The binder covers a patch of a Pseudomonadota host attachment protein where an exposed strand runs beside a helix. The strand offers backbone groups for hydrogen bonding, while proline, leucine and alanine provide nonpolar surface among charged side chains.

Target sequence: MGTLNFPEETFVVVATGREAKTFHVRSGALEHDGDWTPGHLADQGPSGKSPPEQSAQDSMEATFSKIIAEKLYDLAHKGAFERLILVADPETLGEIRPLLHQEVSDKIVLEQAKTLINSPVEDIEKSLAQ

Starting binder: DEEFERYARNRDYTIRRNYILIVEDFIDFLRKLASGSMSEEEYRREARELRLQINYLLDLIREFRERIERYRERARRAQ

Predicted starting complex, target first:
Amino acid sequence: MGTLNFPEETFVVVATGREAKTFHVRSGALEHDGDWTPGHLADQGPSGKSPPEQSAQDSMEATFSKIIAEKLYDLAHKGAFERLILVADPETLGEIRPLLHQEVSDKIVLEQAKTLINSPVEDIEKSLAQ
Amino acid sequence: DEEFERYARNRDYTIRRNYILIVEDFIDFLRKLASGSMSEEEYRREARELRLQINYLLDLIREFRERIERYRERARRAQ
Repeated sequence: MGTLNFPEETFVVVATGREAKTFHVRSGALEHDGDWTPGHLADQGPSGKSPPEQSAQDSMEATFSKIIAEKLYDLAHKGAFERLILVADPETLGEIRPLLHQEVSDKIVLEQAKTLINSPVEDIEKSLAQ
Repeated sequence: DEEFERYARNRDYTIRRNYILIVEDFIDFLRKLASGSMSEEEYRREARELRLQINYLLDLIREFRERIERYRERARRAQ
């Protein structure tokens, strides 16, 4: 019943320099998958780490694009997706793109340079529909 | 070369989609400006994002043209 013309299970990442939301395309619509933040992704070890707030705010933002790129590589390498749509504000998208491993880049079917992190899912779907 | 053709189709699609997005966002921006519904801060923020979107698109086009040229050069050397 959805409007999206992307294949089933296409992975969608909507990001800024501080957070990301992930989705899968299911039945032509976006099904929410998860939320990524710098602390959550960086501190996934079993023992946990010191709180990240000890870092300067600017340093945290500078590393999130790298964390996204590394997470995408891990997922692509494990075969968690075969097609990727990447949406972010132009500056964040420009920071992420040169950091992507070729295995991830080869799976990108669409990049969209727009700030959509705070948009309702229906508006994200409309933006991706055409 | 099948790999290059897939790259070219996906990149062409991305370029076309961002062009349409920018045009739609610009038209929306002009409507808001004409109606007087934007604050000065909102105006500056939206104008900046449009400029950055355009720069992103121009970078994509430049990268794509460079990739095509490298592919053609490799093809000539393989003959």

The binder meets this patch with two helices. It has 79 residues, so any higher residue number belongs to the target. All structures and binding effects here are computed, not measured.

The first trial, E3K+Y7H+Y56F, probably raises affinity above that of the starting design. Binder Lys3 turns a repulsion from target Asp106 into a salt bridge, and binder His7 adds a hydrogen bond there. Binder Phe56 gives up tyrosine's hydrogen bond to Glu111 but rests against Arg97 as well as Leu93 and Ala113. Any of these may help, and the variant becomes the running best.

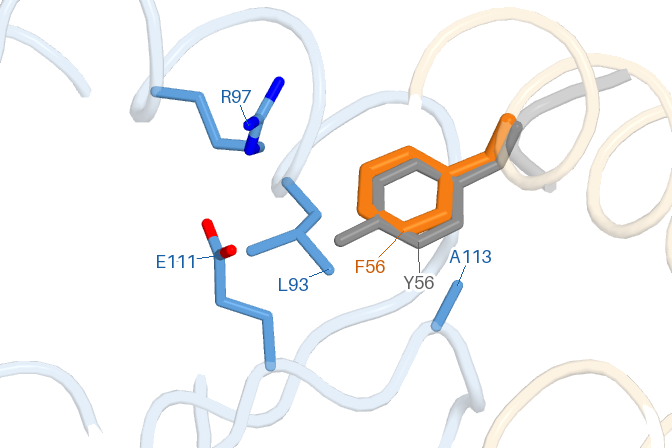
Y56F, with the old side chain gray, the new one orange, and target Leu93, Arg97, Glu111 and Ala113 blue. Each close-up shows one of several predicted models, with close polar atoms joined by dashes; some don't hold up in repeat predictions, and the text doesn't count them.

Judged against the running best, L21I+S39T+L52G has a firmer predicted hold. Binder Ile21 keeps Gln112 but loses Lys114, Gly52 only grazes Pro90 where leucine met Pro90 and Glu91, and loop residue Thr39 stays off the target. These thinner contacts do not explain the gain. All three replacements carry forward.

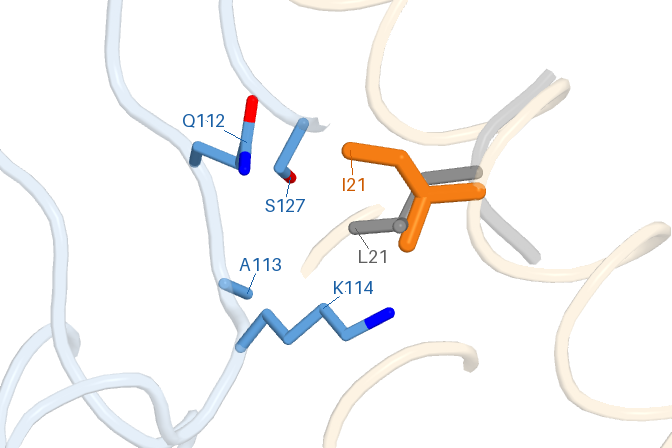
L21I beside target Gln112 and Lys114.

The computed affinity with R6Q+E24N+E49L trails that of the running best. Binder Glu49 hydrogen-bonds to the backbone and side chain of target Thr115, which leucine cannot do. That loss may contribute, since binder positions 6 and 24 have little or no contact to lose.

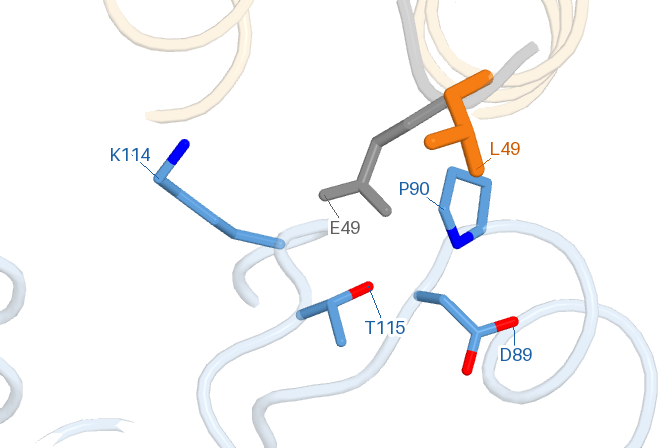
E49L beside target Pro90 and Thr115.

For R17K+I20L+Q53W, predicted affinity is far lower. The variant cannot be placed reliably, so its contacts are unknown. In the running best, binder Gln53 lies against Pro90 and hydrogen-bonds to the Ala113 backbone, a setting that bulky tryptophan may not fit.

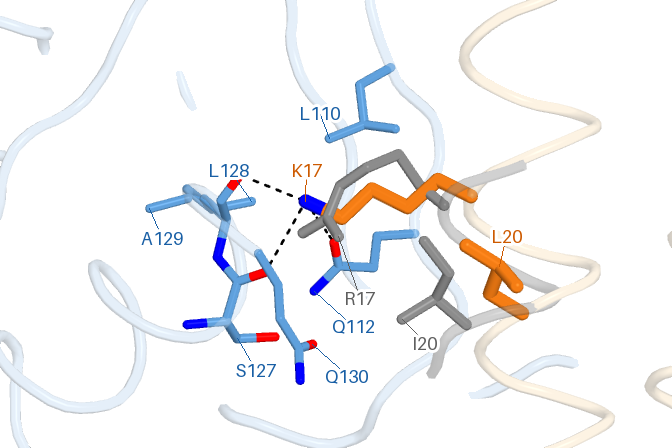
R17K+I20L near target Leu110, Ser127 and Gln130.

With K3W+Y13R+R48W+L60K in place, the binder is expected to bind far worse. It shifts on the target, losing the Lys3 salt bridge and Tyr13's contacts with target Phe6 and Leu110. Binder Trp48 gains Asp89 and Pro90, while Lys60 pairs with Glu111 but sits near the like-charged Arg97. The new contacts apparently fail to repay the losses.

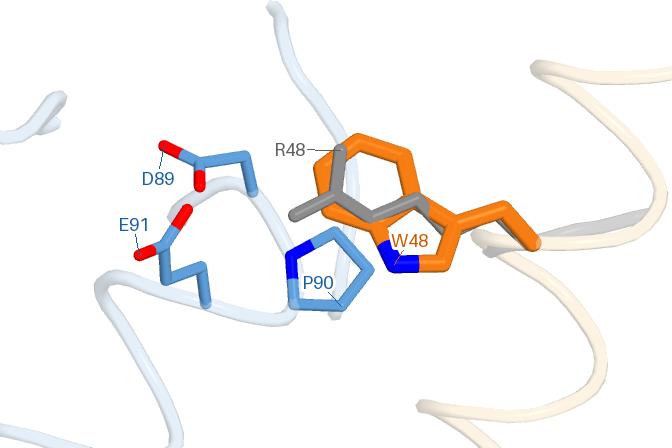
R48W near target Asp89, Pro90 and Glu91, with the old binder laid onto the new pose.

Introducing K3L+E49D+G52A sharply decreases predicted affinity. Binder Leu3 cannot form the Asp106 salt bridge, and Asp49, one carbon shorter than glutamate, no longer reaches Thr115. Binder Ala52 adds contact with Pro90, but the three effects cannot be separated.

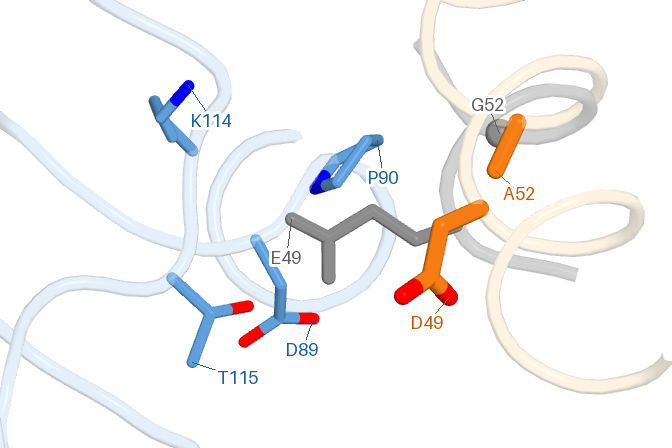
E49D+G52A beside target Pro90 and Thr115.

The E24P+R48E+E49F+E63Q variant's affinity probably sinks far below the running best. No dependable bound arrangement emerges. Proline may disrupt the binder's first helix, its Glu48 could repel target Glu91, and the glutamates that engage Thr115 and Arg97 are gone.

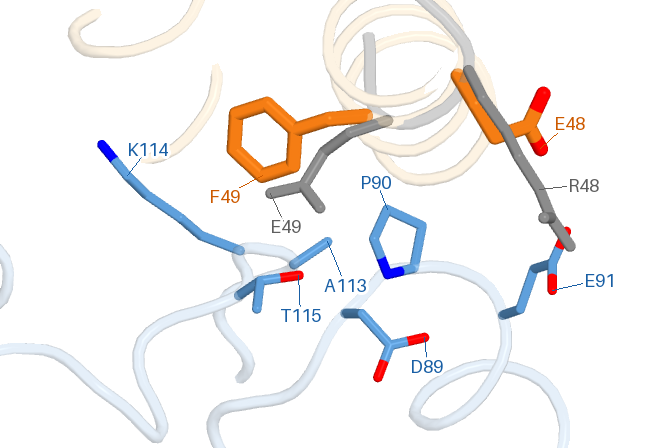
E49F+R48E near target Pro90, Glu91 and Thr115, with the variant laid onto the earlier pose.

With I20N+E24S+R48N+Q53F, the modelled hold is much looser. Binder Phe53 still touches Ala113 but has no amide to bond with its backbone. The binder's unchanged Glu49 also loses Pro90 and Thr115, suggesting that a ring at position 53 disturbs its neighbor one helical turn away.

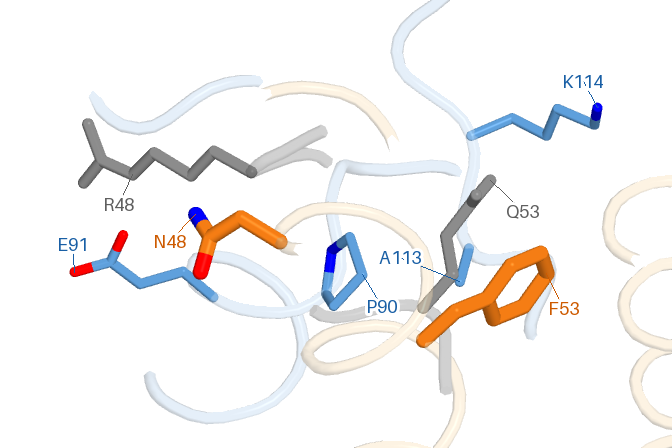
Q53F+R48N near target Pro90, Glu91 and Ala113.

The affinity predicted for T14V+D25R+E49R falls far short of the running best, and the binder's placement is uncertain. Binder Asp25 normally pairs with target Lys114, so arginine there plausibly turns attraction into repulsion. Binder Arg49 is also a poor substitute for a hydrogen-bond acceptor at Thr115.

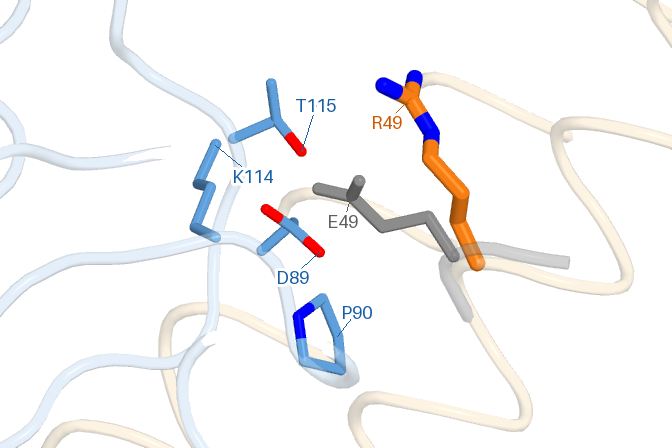
E49R near target Lys114 and Thr115, with the variant laid onto the earlier pose.

Variant R17F+I21S+Q53Y has much lower computed affinity. Binder Phe17 spreads across Leu110, Gln112, Leu128 and Gln130, and Ser21 hydrogen-bonds to Gln130. However, binder Tyr53 loses the Ala113 backbone bond and Glu49 again releases Thr115, which may outweigh the added packing.

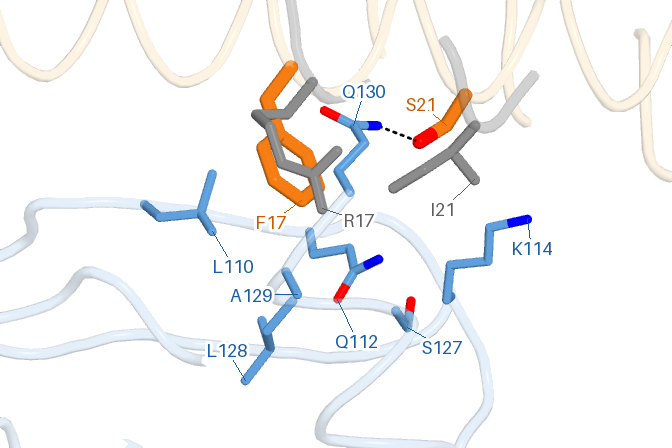
R17F+I21S near target Leu110, Gln112, Leu128 and Gln130.

Carrying R17K+D25T+F56A, the binder is predicted to bind far worse. Its Lys17 preserves arginine's contacts, so suspicion falls on the other replacements. Binder Thr25 drops the Lys114 salt bridge, and Ala56 is too small to cover Leu93, Arg97 and Ala113 as the ring does.

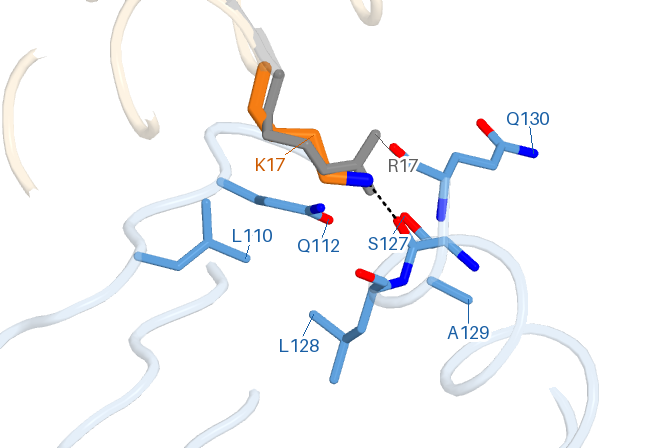
R17K beside target Leu110, Ser127 and Gln130.

Introducing K3L+E24K+R48K+Q53F greatly reduces modelled affinity. Without a trustworthy pose, the cause stays open, although the binder's Gln53 amide and Lys3 charge are both missing again.

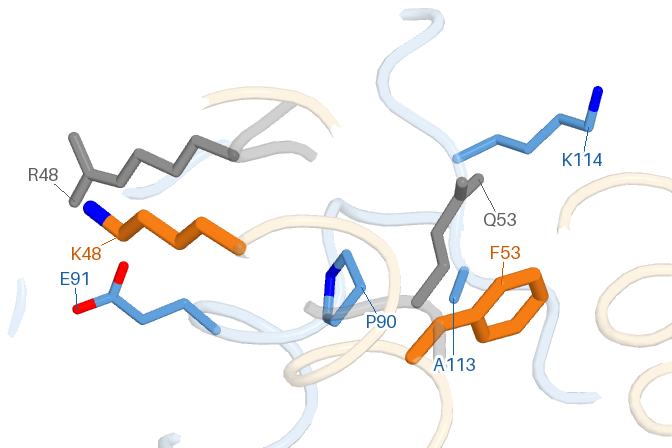
Q53F+R48K near target Pro90, Glu91 and Ala113.

Affinity with K3L+I20W+Q53N probably drops far below the running best. Binder Asn53 keeps an amide and touches Pro90, yet misses the Ala113 backbone, suggesting that reach matters as well as chemistry. The salt bridges to Asp106 and Lys114 also disappear, as does binder Glu49's bond to the Thr115 backbone, and Trp20 finds no lasting partner.

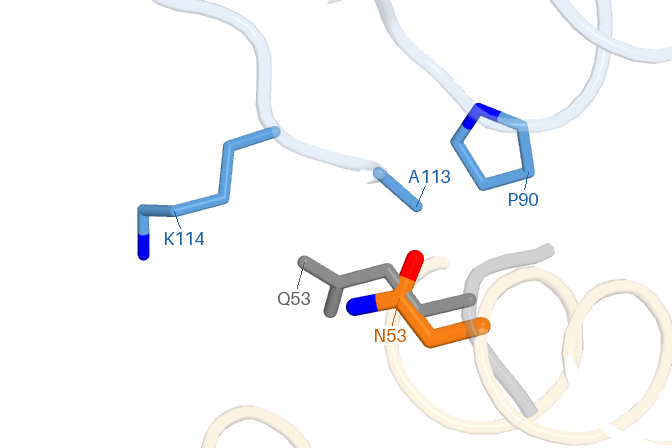
Q53N beside target Pro90, Ala113 and Lys114.

Against the running best, the predicted hold of K3W+T14V+I20V+E49D is about the same, and the variant is not kept. Binder Val14 trades a bond to the Glu111 backbone for added contact with Leu110. The Asp106 salt bridge and the Thr115 bonds are lost too, so neither seems indispensable, though valine's packing may be compensating.

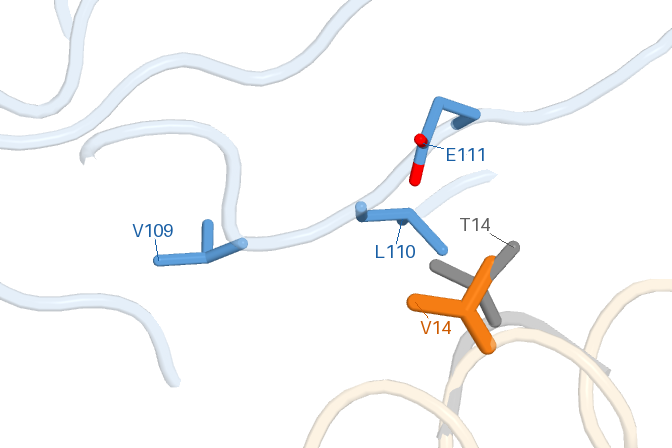
T14V beside target Val109, Leu110 and Glu111.

The computed affinity conferred by Y13L+R17S+L58R+R67N exceeds that of the running best. Binder Leu13 retains target Phe6 and Leu110, while Ser17 exchanges arginine's contacts for a hydrogen bond to Gln112. Binder Ile21 now reaches Lys114 and Glu24 bonds to Gln130, perhaps because serine leaves more room. Binder positions 58 and 67 remain off the interface. No single replacement can take the credit, and all four carry forward.

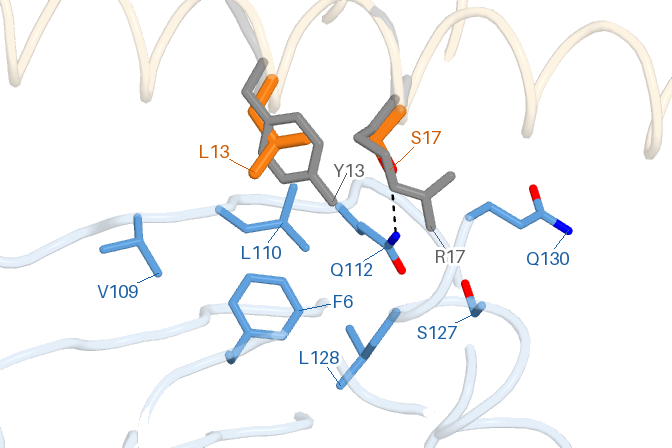
R17S+Y13L near target Phe6, Leu110, Gln112 and Gln130.

For E49D+Q53I+F56H+E63A, predicted affinity is far below this new running best, with no reliable placement. The replacements alter the binder's second-helix contacts together, removing the groups that bond to Ala113 and Arg97, shortening the side chain that reaches Thr115 and putting a more polar ring by Leu93.

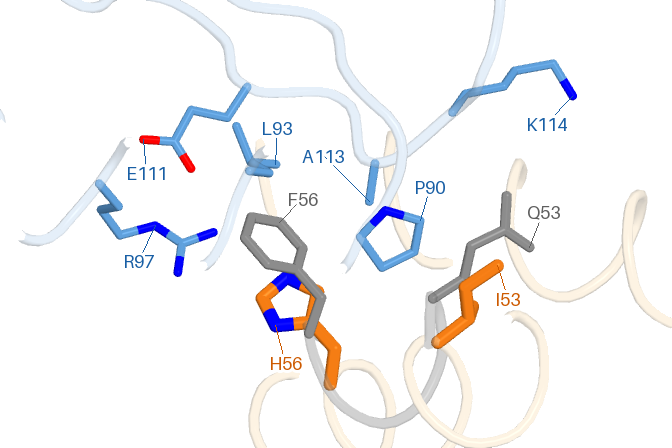
F56H+Q53I near target Pro90, Leu93, Arg97 and Ala113.

With L13F+N18F+Q53L, the binder is expected to bind far worse, and its pose is unresolved. In the running best, binder Asn18 bonds to the backbone of Glu111 and Ala113, and Gln53 to that of Ala113. Nonpolar replacements would plausibly leave those backbone groups covered but without partners.

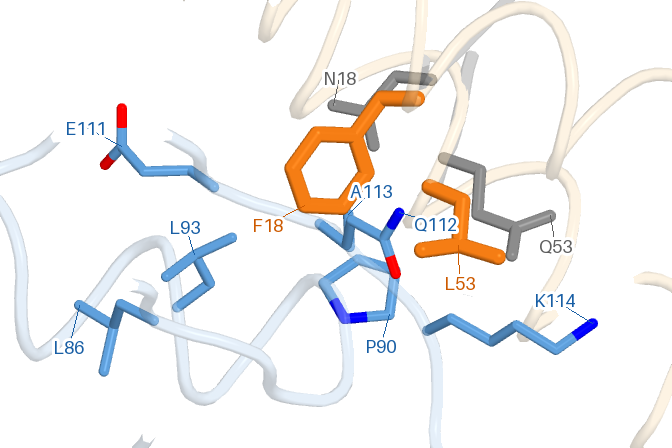
N18F+Q53L near target Pro90, Glu111 and Ala113, with the variant laid onto the earlier pose.

The overall best design combines E3K+Y7H+Y56F, L21I+S39T+L52G and Y13L+R17S+L58R+R67N. Its interface is modelled with confidence, and its predicted binding is far better than at the start.

Final binder: DEKFERHARNRDLTIRSNYIIIVEDFIDFLRKLASGSMTEEEYRREARELRGQINFLRDLIREFRENIERYRERARRAQ

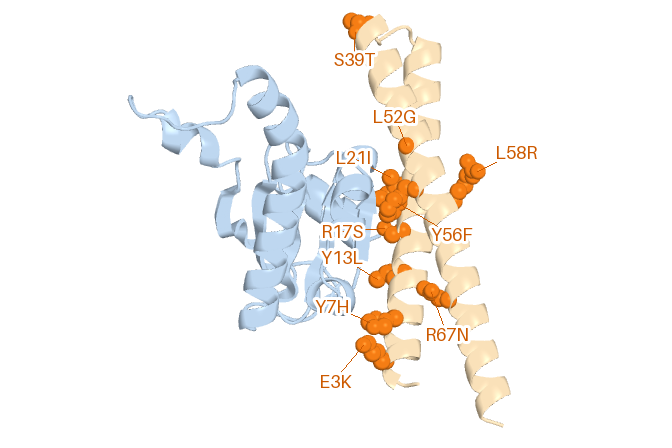
The final complex, with the target pale blue, the binder pale orange and side chains that differ from the start as orange spheres.

The predictions favor a binder that meets the target strand's backbone with polar side chains: Asn10, Thr14, Asn18 and especially Gln53. Every variant replacing Gln53 fares far worse, although each carries other replacements too. Around these bonds, they favor nonpolar packing, with binder Phe56 over Leu93 and Ala113, Leu13 against target Phe6 and Leu110, and Ile21 along Gln112 and Lys114. A small polar residue suffices at binder position 17.

At the edges, the favored design matches charges, pairing binder Lys3 with Asp106, Arg11 with Glu111, Asp25 with Lys114 and Glu63 with Arg97, while its Glu49 reaches Thr115. Binder positions 3, 14 and 49 show some latitude in one combination. The predictions argue against replacing the amides at positions 18 and 53, shrinking the ring at 56, reversing the charges at 25 and 49, or putting proline in a contact helix.